Researcher: What surface does the binder cover on this target, a GAF domain-containing protein from Alphaproteobacteria?

The target sequence is: MTDDEGQREAARLRTLLDTGLLTAAPPPELDAICRAARERFDVPIAFVTLVDRDRLVVKGRAGSDAEELPRSLAFCDYTIRTDKVFVIPDMQADPRFADHPLVIAEPFMRFYAGAPLIYLREIRLGALCVLDVRPREFSPGDRAELAQLADEVVGIIARLEFGDLPRVSPR

The starting design, an 82-residue minibinder, is: GLERRMSEQAIANHEAIVAELEYDKKFYQDELAKVLKGGPGESQRILEKTILYLEYLINLSKRQIGRNKDMVEEHKKEIRAL

Here is the predicted structure of the unmutated complex.
């Protein structure tokens, strides 16, 4: 990790800690968004995740009771690297993931799409993601819809933080 | 067709939102400048937090503009491929 990457990661982790989300009871709207994503994309699993220093923390879920994962195993660690939706159409066909423990053993994952949770100062806290045990195509329209749902997740988070600010228009 | 027109309308809507939010942000930046010089107004902390939130909303709308521009381009590719 370069010094610039280390500075960005330190700022990201500081912002994540300042939200209080890692320890707070998750808002029930996060599970509702995960259910909507699962239905929209016809996939078995959807998560809202936060990427902490060494772990992935699940704050919203549908189709799984997972609560956390080591960060080293997290597909969402790739998602937070850019502002774009990250798609792995078939993990077995991807050299980065073909030997991944979740691909070569239970649950035999094949497909991932994740949209970054883009917060204040463009800090990416985690992802809204969908997963399947079957390979899938994920069109530009699908990516746009997942990203829109991820922005809805961030809207929930931002309203918890900033919902008490006065809105003053000069007019 | 309809999907392209909807994307073009979304771009225009978000461009208008960005313009309004940037106007609001400028107002609070000017208020912050007054407070930093010892003038009357909202607390420095509240103004800074408000400006930060407006920046977030602006960037959110700019991402929607970008996504809809990408969708317009995809519709053009579909027509060209027919």

Modeller: It covers a helical face running from the target's P140 to F162, a neighbouring strand from I118 to E122, and the tail beyond. The binder's second helix lies along the face and strand, while its first helix meets the tail at V168 and P170. Every structure and binding outcome here comes from computation, not measurement.

Researcher: The binder's K49, in the second helix, rests against the target's F162 and L165. In what direction, if any, would K49R move binding?

Modeller: Upward, in the prediction. R49 keeps those contacts, hydrogen-bonds to the backbone of E161, and forms salt bridges with E161 and D164. Arginine's broad charged tip probably suits this acidic spot, while its stem still covers the hydrophobic residues. This mutant becomes the best design so far.

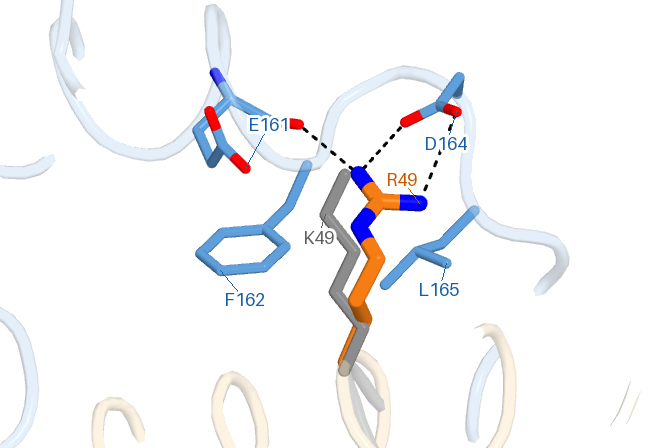
K49R beside the target's E161, F162, D164 and L165, with the old side chain gray, the new one orange and target residues blue. Throughout, dashed lines are the polar contacts of just the one model drawn; some don't hold up in repeat predictions, and the text doesn't count them.

Researcher: Also in the second helix, L47 has no lasting target contact, and N59 hydrogen-bonds to the target's E122. Which way does affinity shift with L47W and N59D?

Modeller: Downward; predicted affinity drops. W47 stays off the target and D59 loses E122. The binder's R63 also loses its salt bridge to E122, despite gaining a hydrogen bond to the I118 backbone. Repulsion between aspartate and glutamate is plausible, though the pair doesn't separate the causes. Neither substitution is kept.

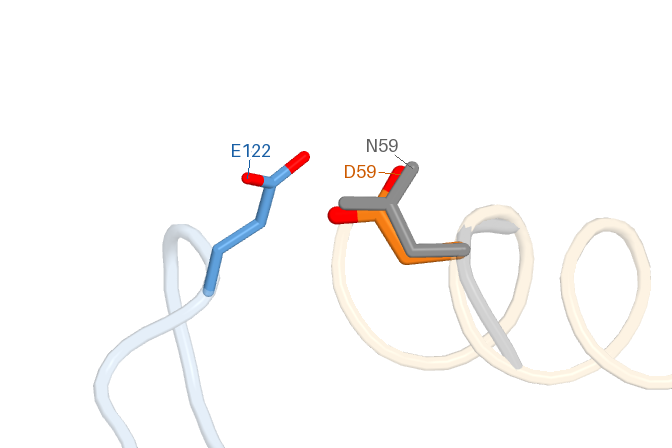
N59D beside the target's E122.

Researcher: The binder's Y28, in the first helix, binds the target's V168. L52 touches L120, R121 and F162, and R67 touches A147 and pairs with D151. How does a Y28Q, L52Y, R67K mutant compare with the best design so far?

Modeller: It is predicted to bind far more weakly, and is dropped. The binder can't be placed reliably, so there are no new contacts to read. Three separate parts of the interface change at once, leaving the cause open.

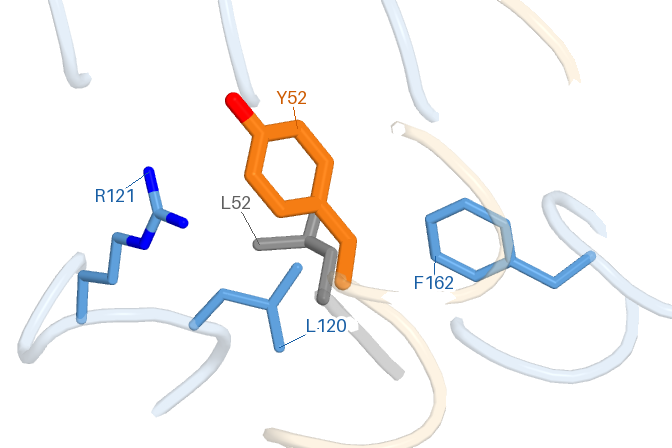
L52Y with the target's L120, R121 and F162.

Researcher: S7 and E15 in the binder's first helix and S61 in its second make no persistent target contact. Would S7K, E15R and S61T give a stronger or weaker binder?

Modeller: Stronger, as modelled. The new residues also stay off the target, but the binder's Y53 gains contact with V168, R67 with A144, and M71 with P140. The effect may be indirect, through helix seating or overall charge; the contacts don't say which substitution matters. All three carry forward.

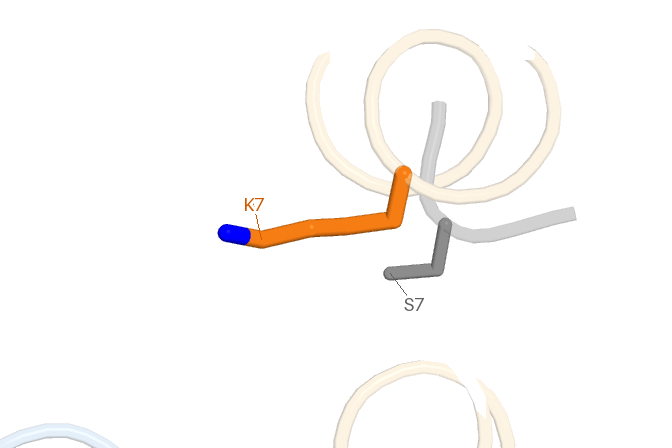
S7K, with no target residue close enough to be drawn.

Researcher: The binder's Y28 now hydrogen-bonds to the target's backbone at R167 and V168. R49 holds the patch around F162 and D164, and R63 touches I118 and pairs with E122 and D151. Is binding impaired by Y28W, R49Y and R63Y?

Modeller: Yes, severely, according to the prediction, and they are discarded. No dependable binding arrangement emerges. Tyrosines cannot replace the arginines' salt bridges, which is a likely cost, but the bulkier tryptophan could contribute too.

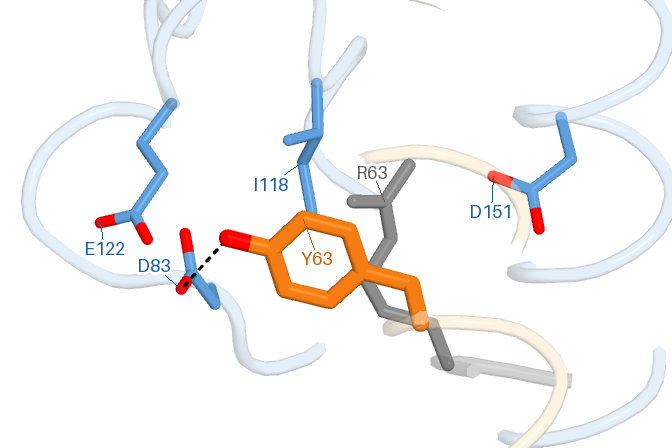
R63Y with the target's D83, I118, E122 and D151.

Researcher: The binder's Y28 and L54 both touch the target's V168, and L52 meets L120, R121 and F162. Is a Y28F, L52S, L54A mutant predicted to improve on the best design so far?

Modeller: No, it is a large predicted step backward and isn't kept. F28 and A54 only graze V168, and S52 just brushes L120. Losing the tyrosine hydroxyl and shortening both leucines probably loosens the fit, though their shares can't be separated.

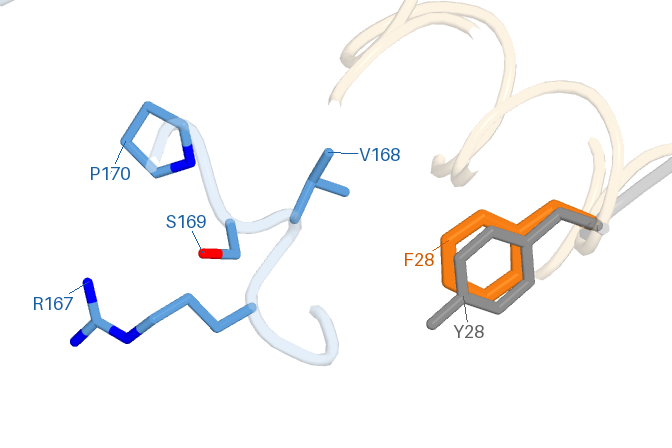
Y28F beside the target's R167, V168, S169 and P170.

Researcher: The binder's R67 lies over the target's A144 and A147 and pairs with D151. In what direction would R67K alone move binding?

Modeller: Sharply downward, in the model, so arginine stays. K67 keeps the D151 salt bridge but leaves both alanines, and the binder's M71 loses P140 and G141. Charge alone seems insufficient: arginine's flat tip probably covers these small residues and helps seat this end of the helix.

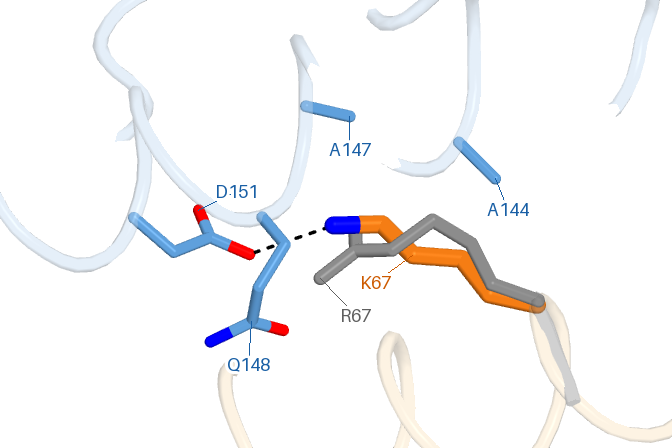
R67K with the target's A144, A147, Q148 and D151.

Researcher: The binder's Y53, in the second helix, sits against the target's F162 and V168. Which way does Y53S shift affinity?

Modeller: Upward; predicted affinity rises. S53 only skims F162, L165 and P166, but the contacts with the target's tail rearrange. The binder's D24 and F27 trade P170 for V168, and L54 gains P166, while Y28 loses its hydrogen bond to V168. A small residue may let the tail settle differently, though that doesn't clearly explain the gain. This is now the best design so far.

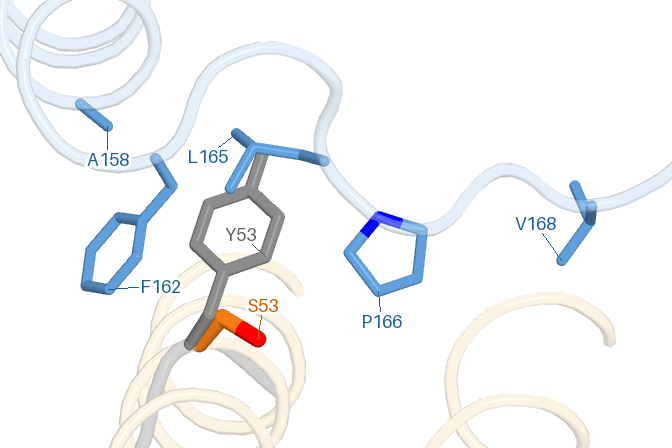
Y53S with the target's A158, F162, L165, P166 and V168.

Researcher: The binder's A19 is off the interface, Y56 nestles among the target's L120, V154 and A158, and M71 covers P140, G141 and A144. How does an A19V, Y56A, M71T mutant compare?

Modeller: It is expected to bind much more weakly and is set aside. The binder shifts: A56 touches Y119 instead, V19 and T71 make no lasting contact, and R49 leaves E161 and F162. Shrinking two large side chains probably removes hydrophobic anchors, although no substitution is isolated here.

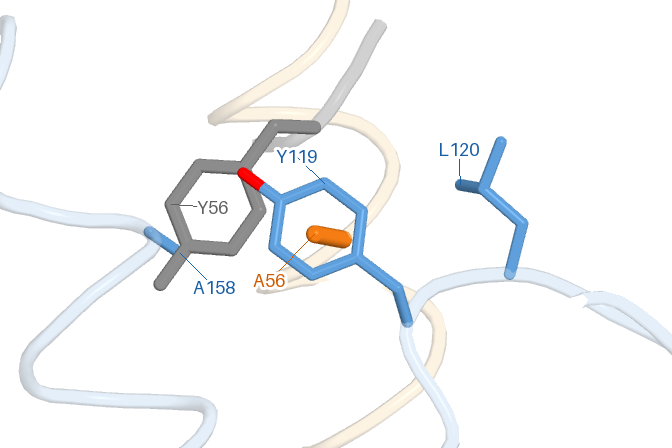
Y56A with the target's Y119, L120 and A158, the old binder laid onto the new pose.

Researcher: Take N59D by itself, at the residue that hydrogen-bonds to the target's E122. Is that a stronger or weaker binder?

Modeller: Far weaker, by prediction, so N59 remains. The model finds no trustworthy placement. Asparagine can donate a hydrogen bond to glutamate, whereas aspartate, at nearly the same size, brings a repelling charge. That also fits the milder loss seen alongside L47W in an earlier design.

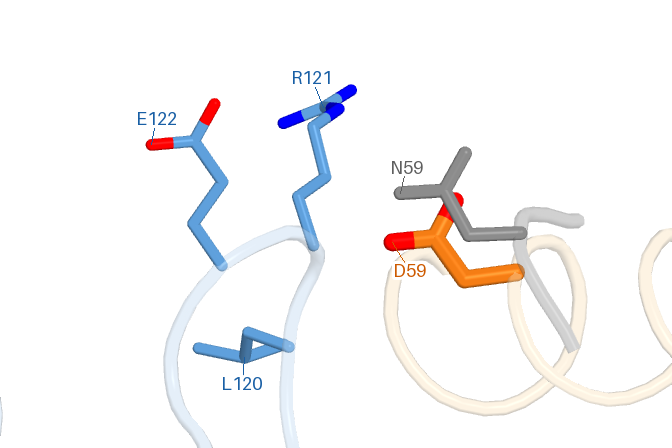
N59D with the target's L120, R121 and E122.

Researcher: Near the end of the binder's second helix, E74 touches the target's P140, while V72 and H75 have no regular contact. Do V72I, E74V and H75L impair binding?

Modeller: Yes, predicted binding suffers, and they aren't retained. V74 still touches P140, and I72 and L75 add no contacts. Further back, the binder's Q64 loses its hydrogen bond to D151 and R67 loses A144. The more hydrophobic helix end may sit differently, but the cause is unclear.

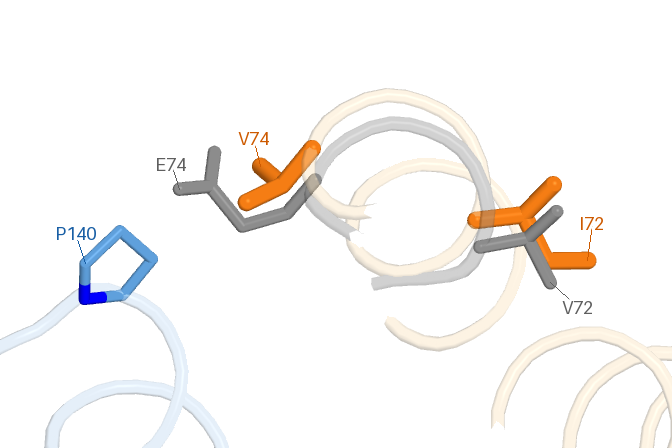
E74V and V72I with the target's P140.

Researcher: The binder's S53 lightly touches the target's F162, L165 and P166, and N59 bonds to E122. Are S53D and N59D together an improvement on the best design so far?

Modeller: No, predicted binding falls steeply, and the pair is dropped. The binder's position becomes uncertain. Aspartate could be uncomfortable beside hydrophobic residues and the target's E161, but N59D alone already causes a large loss, so this says little about S53D.

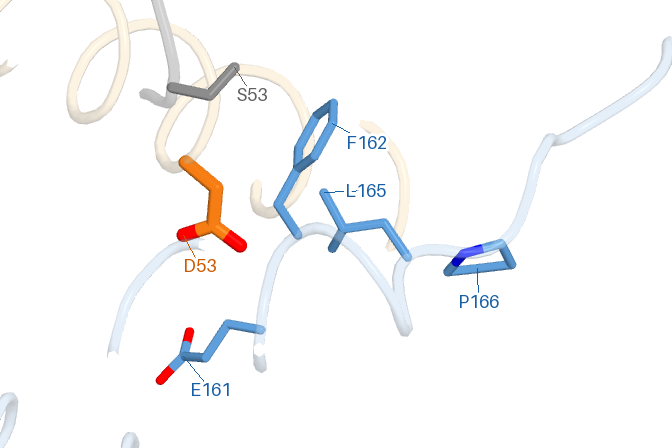
S53D with the target's E161, F162, L165 and P166.

Researcher: The binder's R63 leans on the target's I118 and forms a salt bridge with E122. Where would R63T move binding?

Modeller: Far downward, as computed, so R63 is retained. No convincing complex forms in the model. Threonine is short and neutral, and probably can neither cover I118 nor offset the nearby E122 and D151. A need for a long, positive side chain would also fit the mutant containing R63Y.

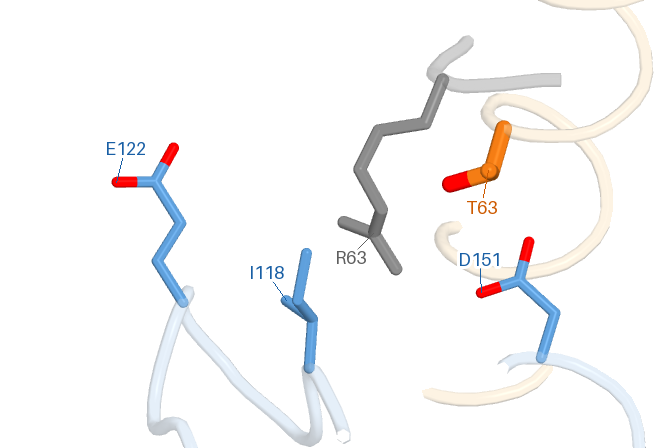
R63T with the target's I118, E122 and D151.

Researcher: F27, in the binder's first helix, lies against the target's R167 and V168. Which way does affinity go when F27M is combined with N59D, at the E122 contact?

Modeller: Downward; predicted affinity drops heavily, and neither is kept. The binder again lacks a reliable placement. N59D is enough to account for that, so whether methionine can stand in for the aromatic ring remains unknown.

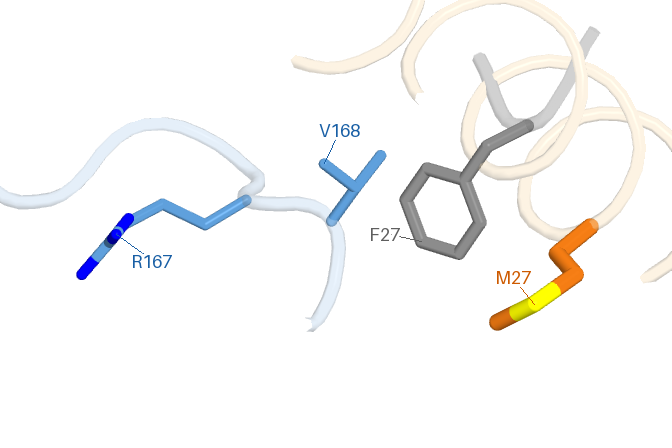
F27M with the target's R167 and V168, the mutant laid onto the earlier design's pose.

Researcher: A19, also in the binder's first helix, has no sustained target contact. How does the A19M mutant bind compared with the best design so far?

Modeller: About equally well, in the prediction. M19 doesn't engage the target either, so the extra length seems tolerated but unused. A19 stays.

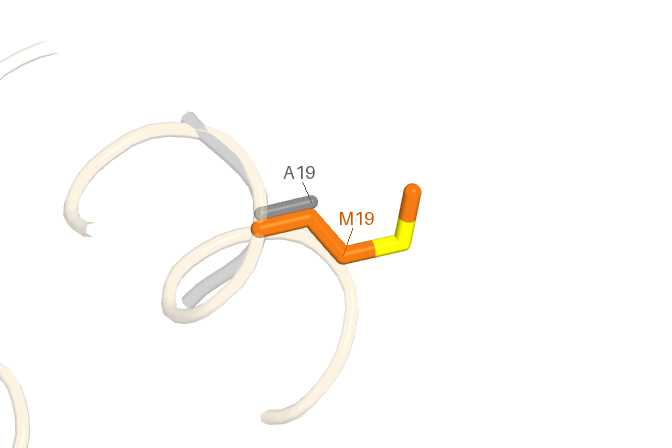
A19M, with no target residue near enough to be drawn.

Researcher: The binder's L47 is off the interface, and S53 skims the target's F162, L165 and P166. Would L47W with S53Y be stronger or weaker?

Modeller: Stronger, by prediction, and both are kept. Y53 rests against F162 again, while W47 makes no lasting target contact. The tail contacts shift once more: the binder's Y23 and D24 gain P170 and F27 gains S169, while L54 loses P166. Since removing this tyrosine helped earlier, its return can't simply take the credit. W47 may act indirectly, but it is never tested alone.

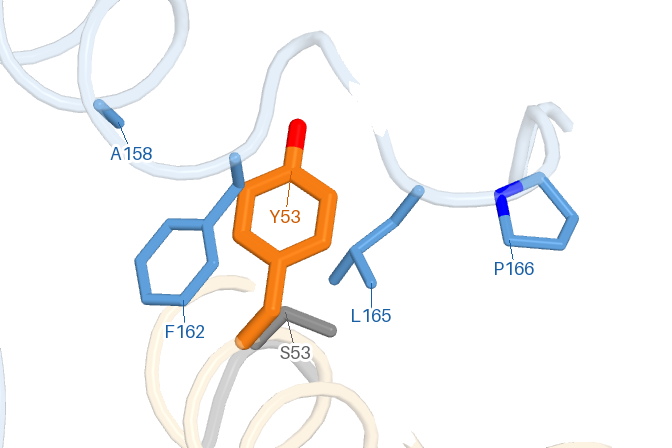
S53Y with the target's A158, F162, L165 and P166.

Researcher: Which design comes out best overall?

Modeller: That last mutant, which carries S7K, E15R, L47W, K49R and S61T, with position 53 back to its original tyrosine. It is predicted to bind far better than the start, with a confidently modelled interface.

Its sequence is: GLERRMKEQAIANHRAIVAELEYDKKFYQDELAKVLKGGPGESQRIWERTILYLEYLINLTKRQIGRNKDMVEEHKKEIRAL

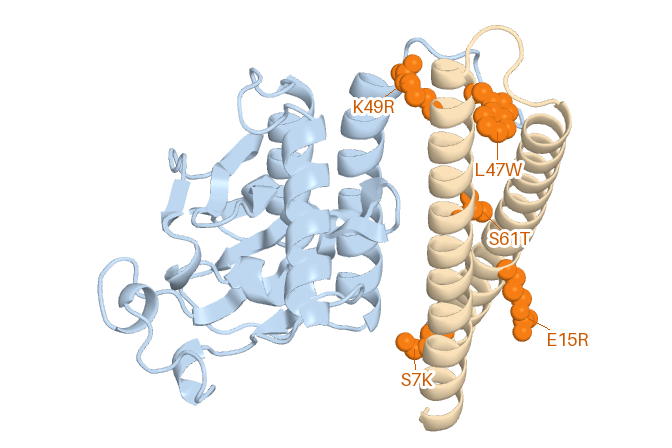
The whole final complex, with the target pale blue, the binder pale orange and side chains that differ from the start as orange spheres.

Researcher: What does this target want from a binder?

Modeller: The predictions favor a helix that presents arginines to the target's acidic residues and covers the nonpolar surface beside them. On the binder, that means R49 by D164 and F162, R63 across I118 and E122, and R67 over A144, A147 and D151. They also favor a neutral hydrogen-bond donor, N59, facing E122. Single substitutions support each of these choices.

Large hydrophobic side chains appear to carry the rest, on evidence from contacts and combined substitutions: Y56 against L120, V154 and A158, L52 by R121, M71 over P140, and F27, Y28 and L54 along the target's tail. Position 53 accepts serine or tyrosine depending on context, and residues outside the interface can matter too.

The predictions argue against a negative charge facing E122, a short neutral residue at 63, lysine at 67, and trimming several hydrophobic contacts at once.